Side-chain changes in a minibinder against a DUF3227 domain-containing protein

The target is a DUF3227 domain-containing protein from the DPANN group of archaea. The site addressed by this 65-residue minibinder spans several target strands and the neighbouring helices and loops.

Target sequence: MELKIKIIIEILGSPKEHVEKTINGVMEELEKREIKILKKEVNKPKEVEKFFSTFADVEFECKDWDVLIDICFDFMPSVVEIIEPLELKFEGKKMEELLNDLLAKLHKNSMMMRNLHAENVQMKRELGRENG

Starting binder sequence: GLSLQFLILYLPNPDGSITKYPALFKLSDDPTKEEVLKALEEAEEIAKDLGKYFAITVPKRFNFQ

In silico complex, binder last:
Amino acid sequence: MELKIKIIIEILGSPKEHVEKTINGVMEELEKREIKILKKEVNKPKEVEKFFSTFADVEFECKDWDVLIDICFDFMPSVVEIIEPLELKFEGKKMEELLNDLLAKLHKNSMMMRNLHAENVQMKRELGRENG
Amino acid sequence: GLSLQFLILYLPNPDGSITKYPALFKLSDDPTKEEVLKALEEAEEIAKDLGKYFAITVPKRFNFQ
Repeated sequence: MELKIKIIIEILGSPKEHVEKTINGVMEELEKREIKILKKEVNKPKEVEKFFSTFADVEFECKDWDVLIDICFDFMPSVVEIIEPLELKFEGKKMEELLNDLLAKLHKNSMMMRNLHAENVQMKRELGRENG
Repeated sequence: GLSLQFLILYLPNPDGSITKYPALFKLSDDPTKEEVLKALEEAEEIAKDLGKYFAITVPKRFNFQ
């Protein structure tokens, strides 16, 4: 079954050149995924207070829900829309598989987040907050 | 109140490439523009020792003007 999906990946940062380079690099990585890109629009960074905002609006086809879930976790889009199909039917066993795959990703990310948080706290303590 | 949410933090490497990091931010379940801008100030502080080049993913669609 082929899914037709629209996502928006929005980023916010500084300086303008880093934001622009980042969104272009994100699009390059997205194009390597097992999808067929139908439309894409990468916007120029726009100043927001002292920061810059940009977004990429992408419409693509993909074959499997696993590919879509991977994209959602790896790119953290701000919007995901299922354009087609308009109705979905899942056998209970298929839904079970998708939920277990999602849970595995959440557990992995949760562990990684705790490790990063601990490392960040330790680095701040060693460097002193004001200098480092 | 607030919960920890993860976003992707994009930082430059010396060779000009960009590395992505999952990072934790304190945000409400449905964050406002102001909350996201405050999270960006936290990212700025993290990037302070790395030359202040940073970007984060935005957790929902905003019309920043």

All structures and binding effects described here are computed, and none is measured. Each step alters the incumbent, the best binder so far. Target residues are labelled as such, and all others belong to the binder.

Step 1 is Ile8→Asn in the first strand, where isoleucine rests against target Phe75 and Met76. One would expect this variant to bind far more tightly than the starting design. Asn8 still touches target Met76 and hydrogen-bonds to the backbone of target Asp74, suggesting that an amide suits the polar backbone available here. The variant becomes the incumbent.

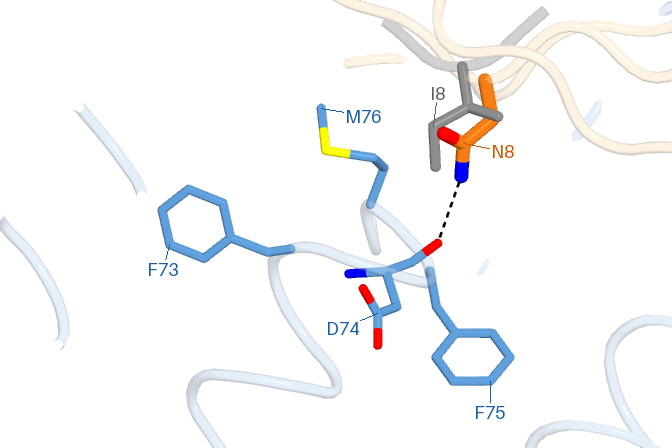
Ile8→Asn, with the old side chain gray, the new one orange, and target Phe73, Asp74, Phe75 and Met76 blue. These views use one predicted model apiece and draw its polar contacts as dashes; the text goes by what most predictions agree on, which may be fewer bonds.

Step 2 combines Phe54→His and Lys60→Gln. Phe54, in the third strand, lies against target Gly13, Ser14 and Phe51, while loop residue Lys60 grazes target Glu10 and Ser78. Relative to the incumbent, the pair makes the predicted interaction much weaker. His54 keeps the backbone hydrogen bond to target Ser14 but loses the packing, a plausible cause, although neither change is tested alone.

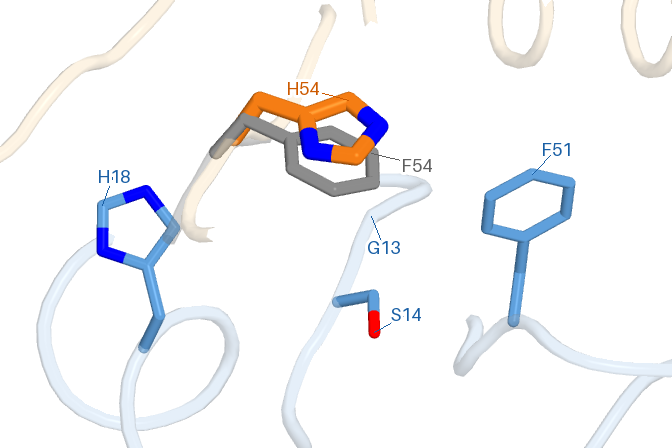
Phe54→His beside target Gly13, Ser14, His18 and Phe51.

Step 3 pairs Leu4→Phe with Ile56→Tyr. Leu4 touches target His117, and Ile56 shares a backbone hydrogen bond with target Leu12. The computed verdict is greatly worsened binding. Tyr56 keeps that bond, but Phe4 has no stable contact and Phe6 leaves target Leu116. Either ring may be too bulky for its place.

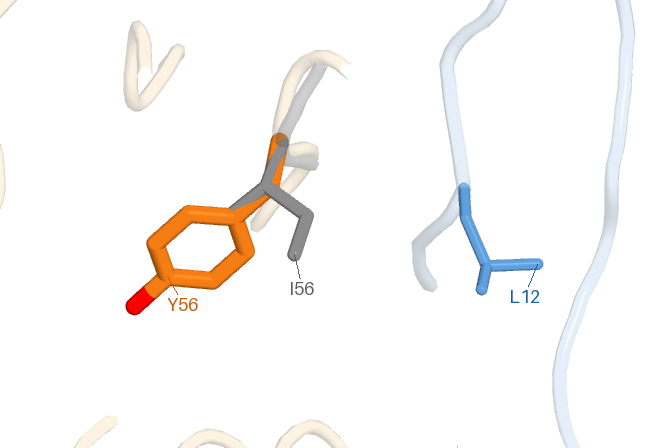
Ile56→Tyr beside target Leu12.

Step 4 is Asp49→Lys, at a helix position with no lasting target contact. Against the incumbent, the variant loses heavily on predicted affinity. Lys49 also stays clear of the target, and scattered shifts elsewhere, including Leu37 leaving target Phe51, do not explain so large an effect.

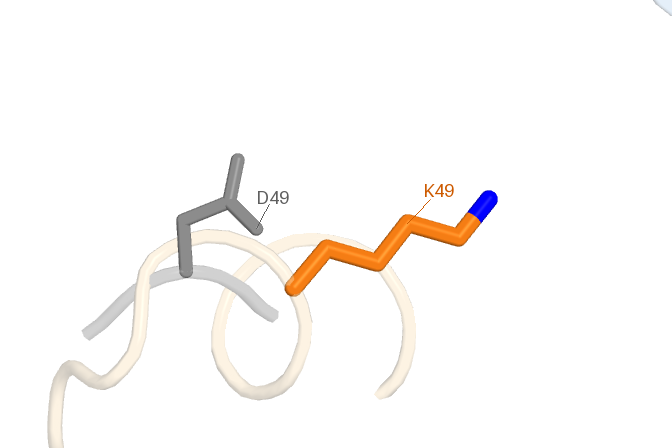
Asp49→Lys, with no target residue near enough to draw.

Step 5 is Pro12→Gly in the first strand, where proline leans on target His18. The change counts as a loss for modelled binding. Glycine scarcely reaches that histidine, and Phe6 and Leu24 both lose target Leu116. The proline ring probably supplies both contact surface and backbone rigidity.

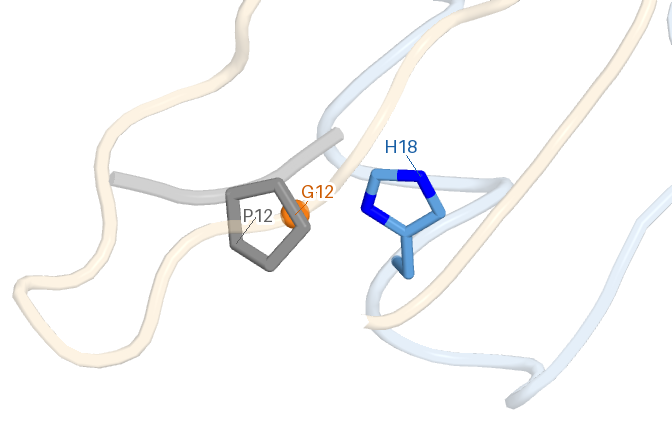
Pro12→Gly beside target His18.

Step 6 is Leu40→Ala, where the helix meets target Leu12 and Phe51. The variant is expected to bind more tightly than the incumbent. Alanine keeps both contacts, while Glu44, Ala55 and Ile56 gain packing against target Phe51, Thr22 and Leu12, respectively. Although Leu37 and Phe64 give up some contact, the smaller side chain may let the helix and third strand settle better. Ala40 is carried forward.

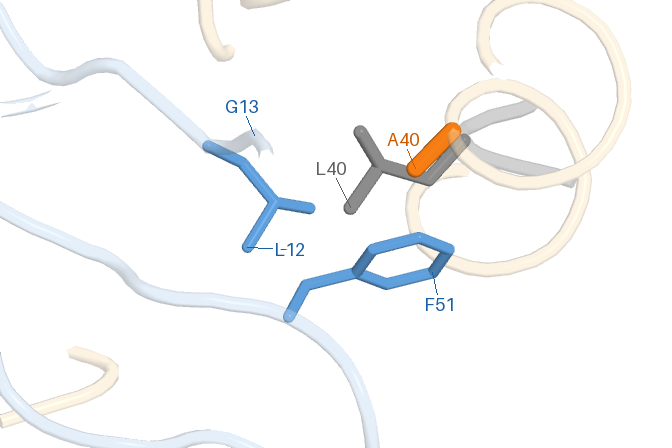
Leu40→Ala beside target Leu12, Gly13 and Phe51.

Step 7 is Thr57→Tyr in the third strand, where threonine touches target Met76. The change makes the modelled interaction far weaker than the incumbent's. Tyrosine additionally reaches target Ile9, Ile11 and Phe75 and bonds to the backbone of the last, but Asn8 loses its bond to target Asp74. The ring may displace an interaction worth more than those it adds.

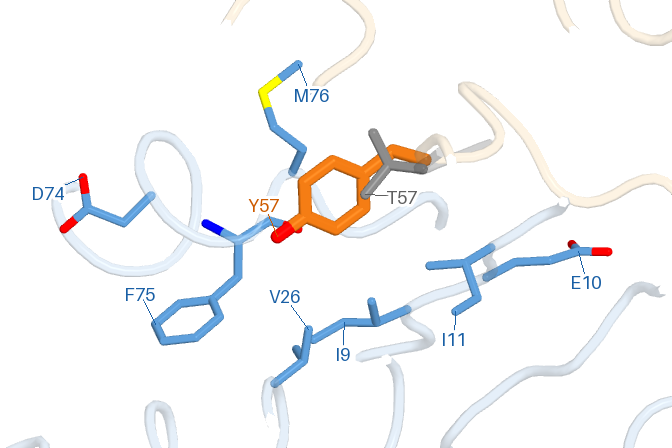
Thr57→Tyr beside target Ile9, Ile11, Asp74, Phe75 and Met76.

Step 8 combines Ile56→Tyr and Phe62→Tyr. Ile56 now packs against target Leu12, and loop residue Phe62 skims target Glu10. Predicted binding worsens sharply. Tyr56 retains its contacts and Tyr62 adds a backbone hydrogen bond to target Glu10, but Phe6 loses target Met113 and Val58 loses target Ile11. Both Tyr56 variants fare poorly, which casts suspicion on that residue without isolating it.

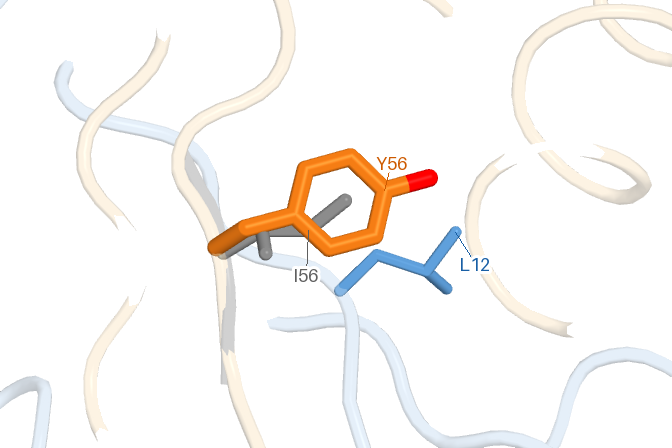
Ile56→Tyr next to target Leu12.

Step 9 makes Glu41→Ser and Phe54→Leu, at two positions touching target Phe51. The variant falls far behind the incumbent on computed affinity. Ser41 keeps its contact, whereas Leu54 retains only the backbone bond. As in step 2, loss of the phenyl ring's packing is a likely contributor.

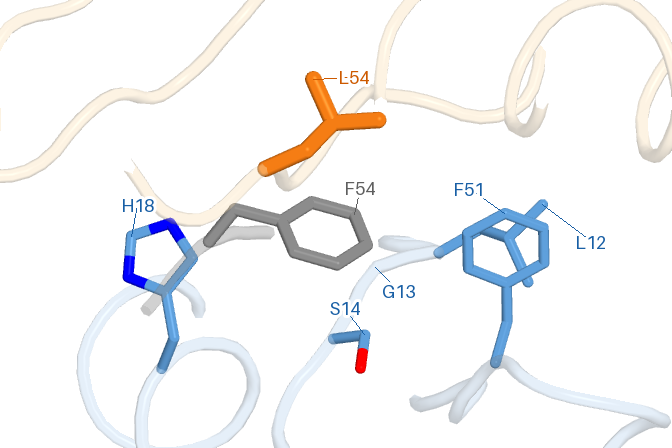
Phe54→Leu beside target Gly13, Ser14 and Phe51.

Step 10 is Phe6→Tyr in the first strand, facing Asn109, Met112 and Met113 on a target helix. The change is about neutral for predicted binding. Tyr6 keeps target Met113 and trades the other two for target Met76, apparently an even exchange. The incumbent stands.

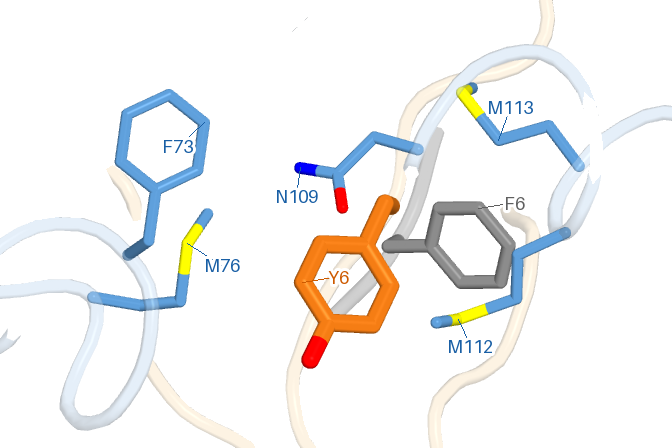
Phe6→Tyr beside target Met76, Asn109, Met112 and Met113.

Step 11 is Ile18→Gln in the second strand, where isoleucine lies across target His18, Lys21 and Thr22. One would expect binding about as tight as the incumbent's. Glutamine keeps only target Thr22, so the other packing may contribute little. Ile18 is retained.

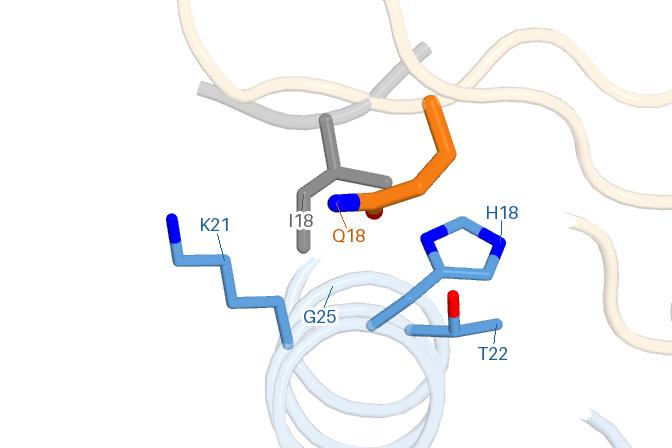
Ile18→Gln beside target His18, Lys21 and Thr22.

Step 12 is Val58→Leu, at a loop residue that touches target Glu10 and Ile11 and pairs with the glutamate's backbone. The modelled interaction becomes neither clearly stronger nor weaker. Leu58 swaps target Ile11 for target Leu12 and adds a backbone bond to target Ser78. The original backbone pairing survives, which may explain the tolerance. Val58 stays.

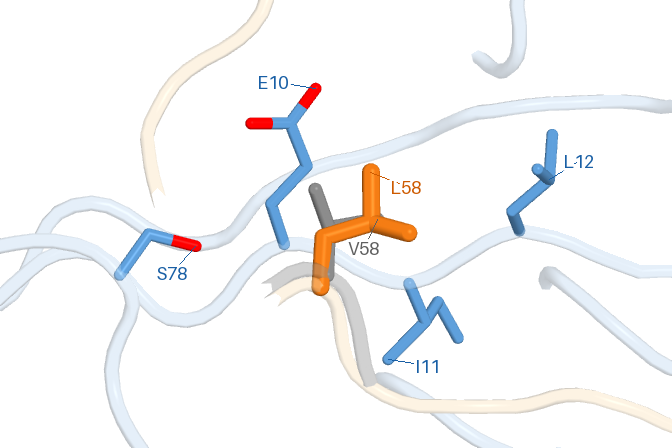
Val58→Leu beside target Glu10, Ile11, Leu12 and Ser78.

Step 13 combines Ala55→Leu and Gln65→Phe. Ala55 touches target Thr22, while the terminal Gln65 bonds to the backbones of target Lys44 and Ser53 and rests against target Lys46 and Phe55. The computed verdict is much worse binding. Leu55 adds target Ile11, His18 and Val19, but Ile56 loses its packing, and Phe65 touches only target Ser53, without hydrogen bonds. Strand crowding or the lost polar contacts could be responsible.

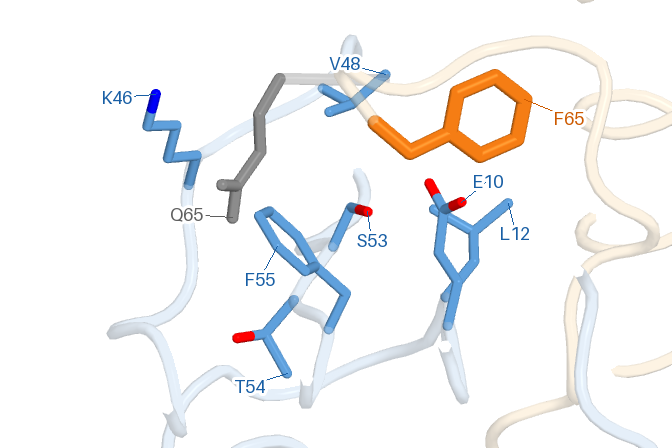
Gln65→Phe beside target Lys46, Ser53 and Phe55.

Step 14 is Phe62→Thr, replacing a ring that only brushes target Glu10. The variant roughly ties the incumbent on predicted affinity and is not kept. Thr62 hydrogen-bonds to that glutamate, perhaps gaining little over the water it replaces.

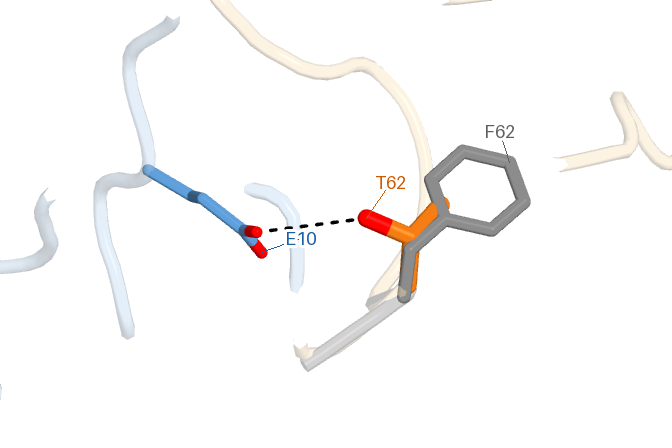
Phe62→Thr beside target Glu10.

Step 15 is Pro59→Lys, at a loop position in marginal contact with target Ser78. This counts as a loss for modelled binding. Lysine's contact is equally marginal, so the cost may lie in freeing a loop that proline holds in shape.

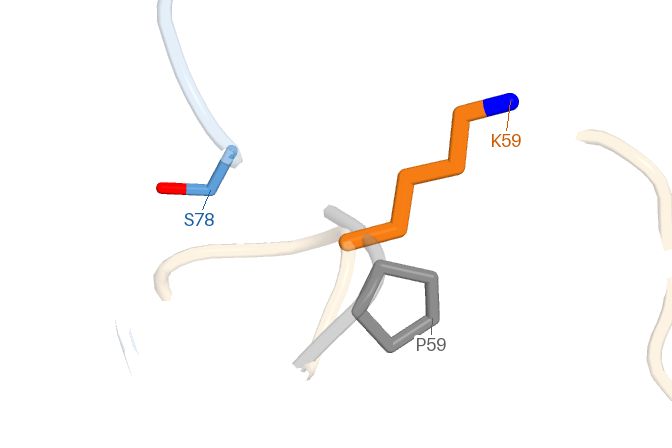
Pro59→Lys beside target Ser78.

Step 16 combines Asp49→Lys, away from the interface, with Gln65→Trp, which replaces the amide bonded to target Lys44 and Ser53. The variant is expected to bind more tightly than the incumbent. Trp65 hydrogen-bonds to target Glu10 and lies against target Val48, while Lys49 remains out of contact. An indole offers both a donor and a broad nonpolar face, making it the likelier contributor given step 4, but it is never tested alone. Both changes are carried forward.

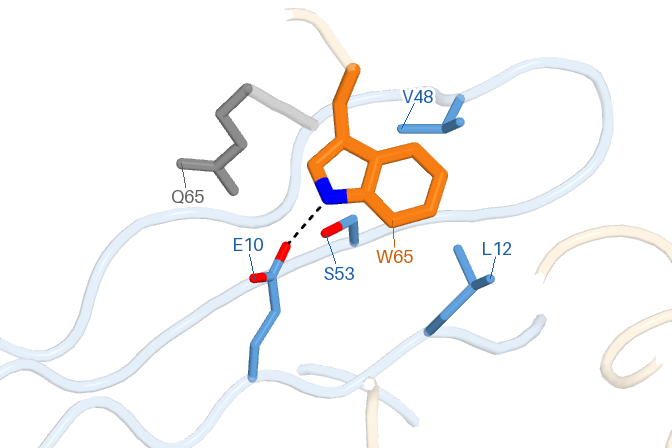
Gln65→Trp near target Glu10, Leu12, Val48 and Ser53, with the old binder laid onto the new pose.

Step 17 pairs Leu24→Phe with Trp65→Arg. Leu24, in the second strand, touches target Met113 and Leu116, and Trp65 engages target Glu10 and Val48. Together the changes weaken the predicted interaction. Phe24 adds target Met112, but Phe6 loses target Leu116 and Arg65 finds no stable partner. Losing the indole may matter, though Phe24 could share the cost.

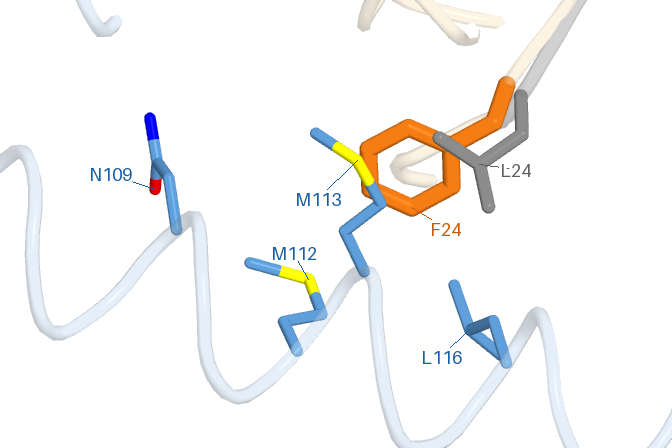
Leu24→Phe beside target Asn109, Met112, Met113 and Leu116.

Step 18 combines Ile18→Thr, facing target His18, Lys21 and Thr22, with Phe54→Leu, facing target Gly13, Ser14 and Phe51. Computed binding worsens greatly. Thr18 hardly reaches the target, Leu54 again lacks packing, and Gly16 loses its backbone bond to target Lys21. Since position 18 tolerates reduced contact in step 11, Leu54 is the stronger suspect.

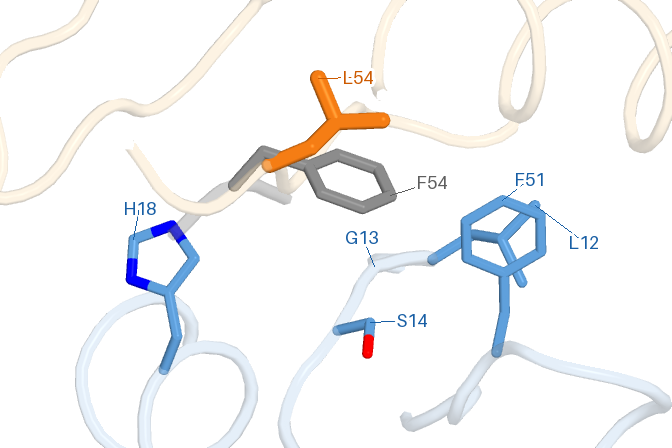
Phe54→Leu near target Leu12, Gly13, Ser14, His18 and Phe51.

Step 19 is Glu44→Ser in the helix, where glutamate forms a salt bridge with target Lys50 and touches target Phe51. The change is roughly neutral for predicted binding and is not kept. Serine preserves the packing without the bridge, which may be worth little or be offset by small gains elsewhere.

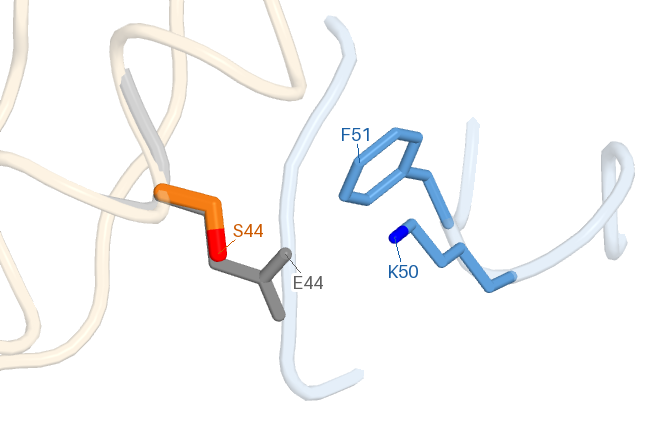
Glu44→Ser beside target Lys50 and Phe51.

The best design overall comes from step 16 and carries Ile8→Asn, Leu40→Ala, Asp49→Lys and Gln65→Trp. It is predicted to bind far more tightly than the start, with a confidently modelled interface.

Final binder sequence: GLSLQFLNLYLPNPDGSITKYPALFKLSDDPTKEEVLKAAEEAEEIAKKLGKYFAITVPKRFNFW

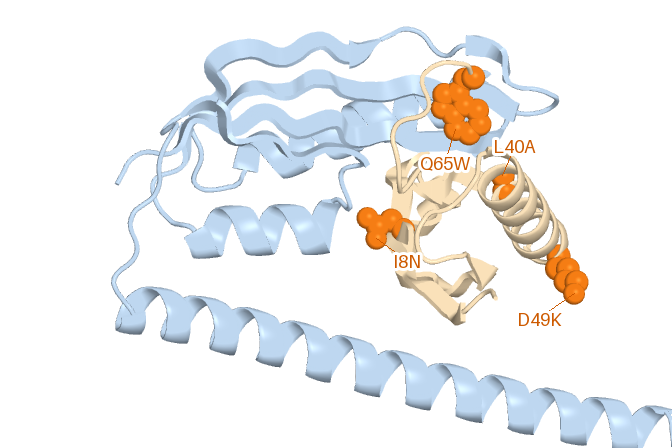
The final complex, with the target pale blue, the binder pale orange and side chains that differ from the start shown as orange spheres.

The predictions favor a binder whose backbone at positions 54, 56 and 58 pairs with target Ser14, Leu12 and Glu10, while Phe6 and Leu24 cover the helix around target Met113. The clearest side-chain preferences are an amide at 8 for the backbone of target Asp74, a small residue at 40 against target Leu12 and Phe51, and prolines at 12 and 59. Paired changes also point, less directly, to phenylalanine at 54 and tryptophan at 65. Tyr10, Tyr53 and Arg61 sit in the interface but are untested.

Positions 6, 18, 44, 58 and 62 tolerate the single changes tried. The predictions disfavor tyrosine at 57, lysine at 49 when introduced alone and, with less certainty, bulkier residues at 55 and 56. Along this strand they favor compact side chains that leave neighbouring interactions intact over larger ones that simply touch more of the target.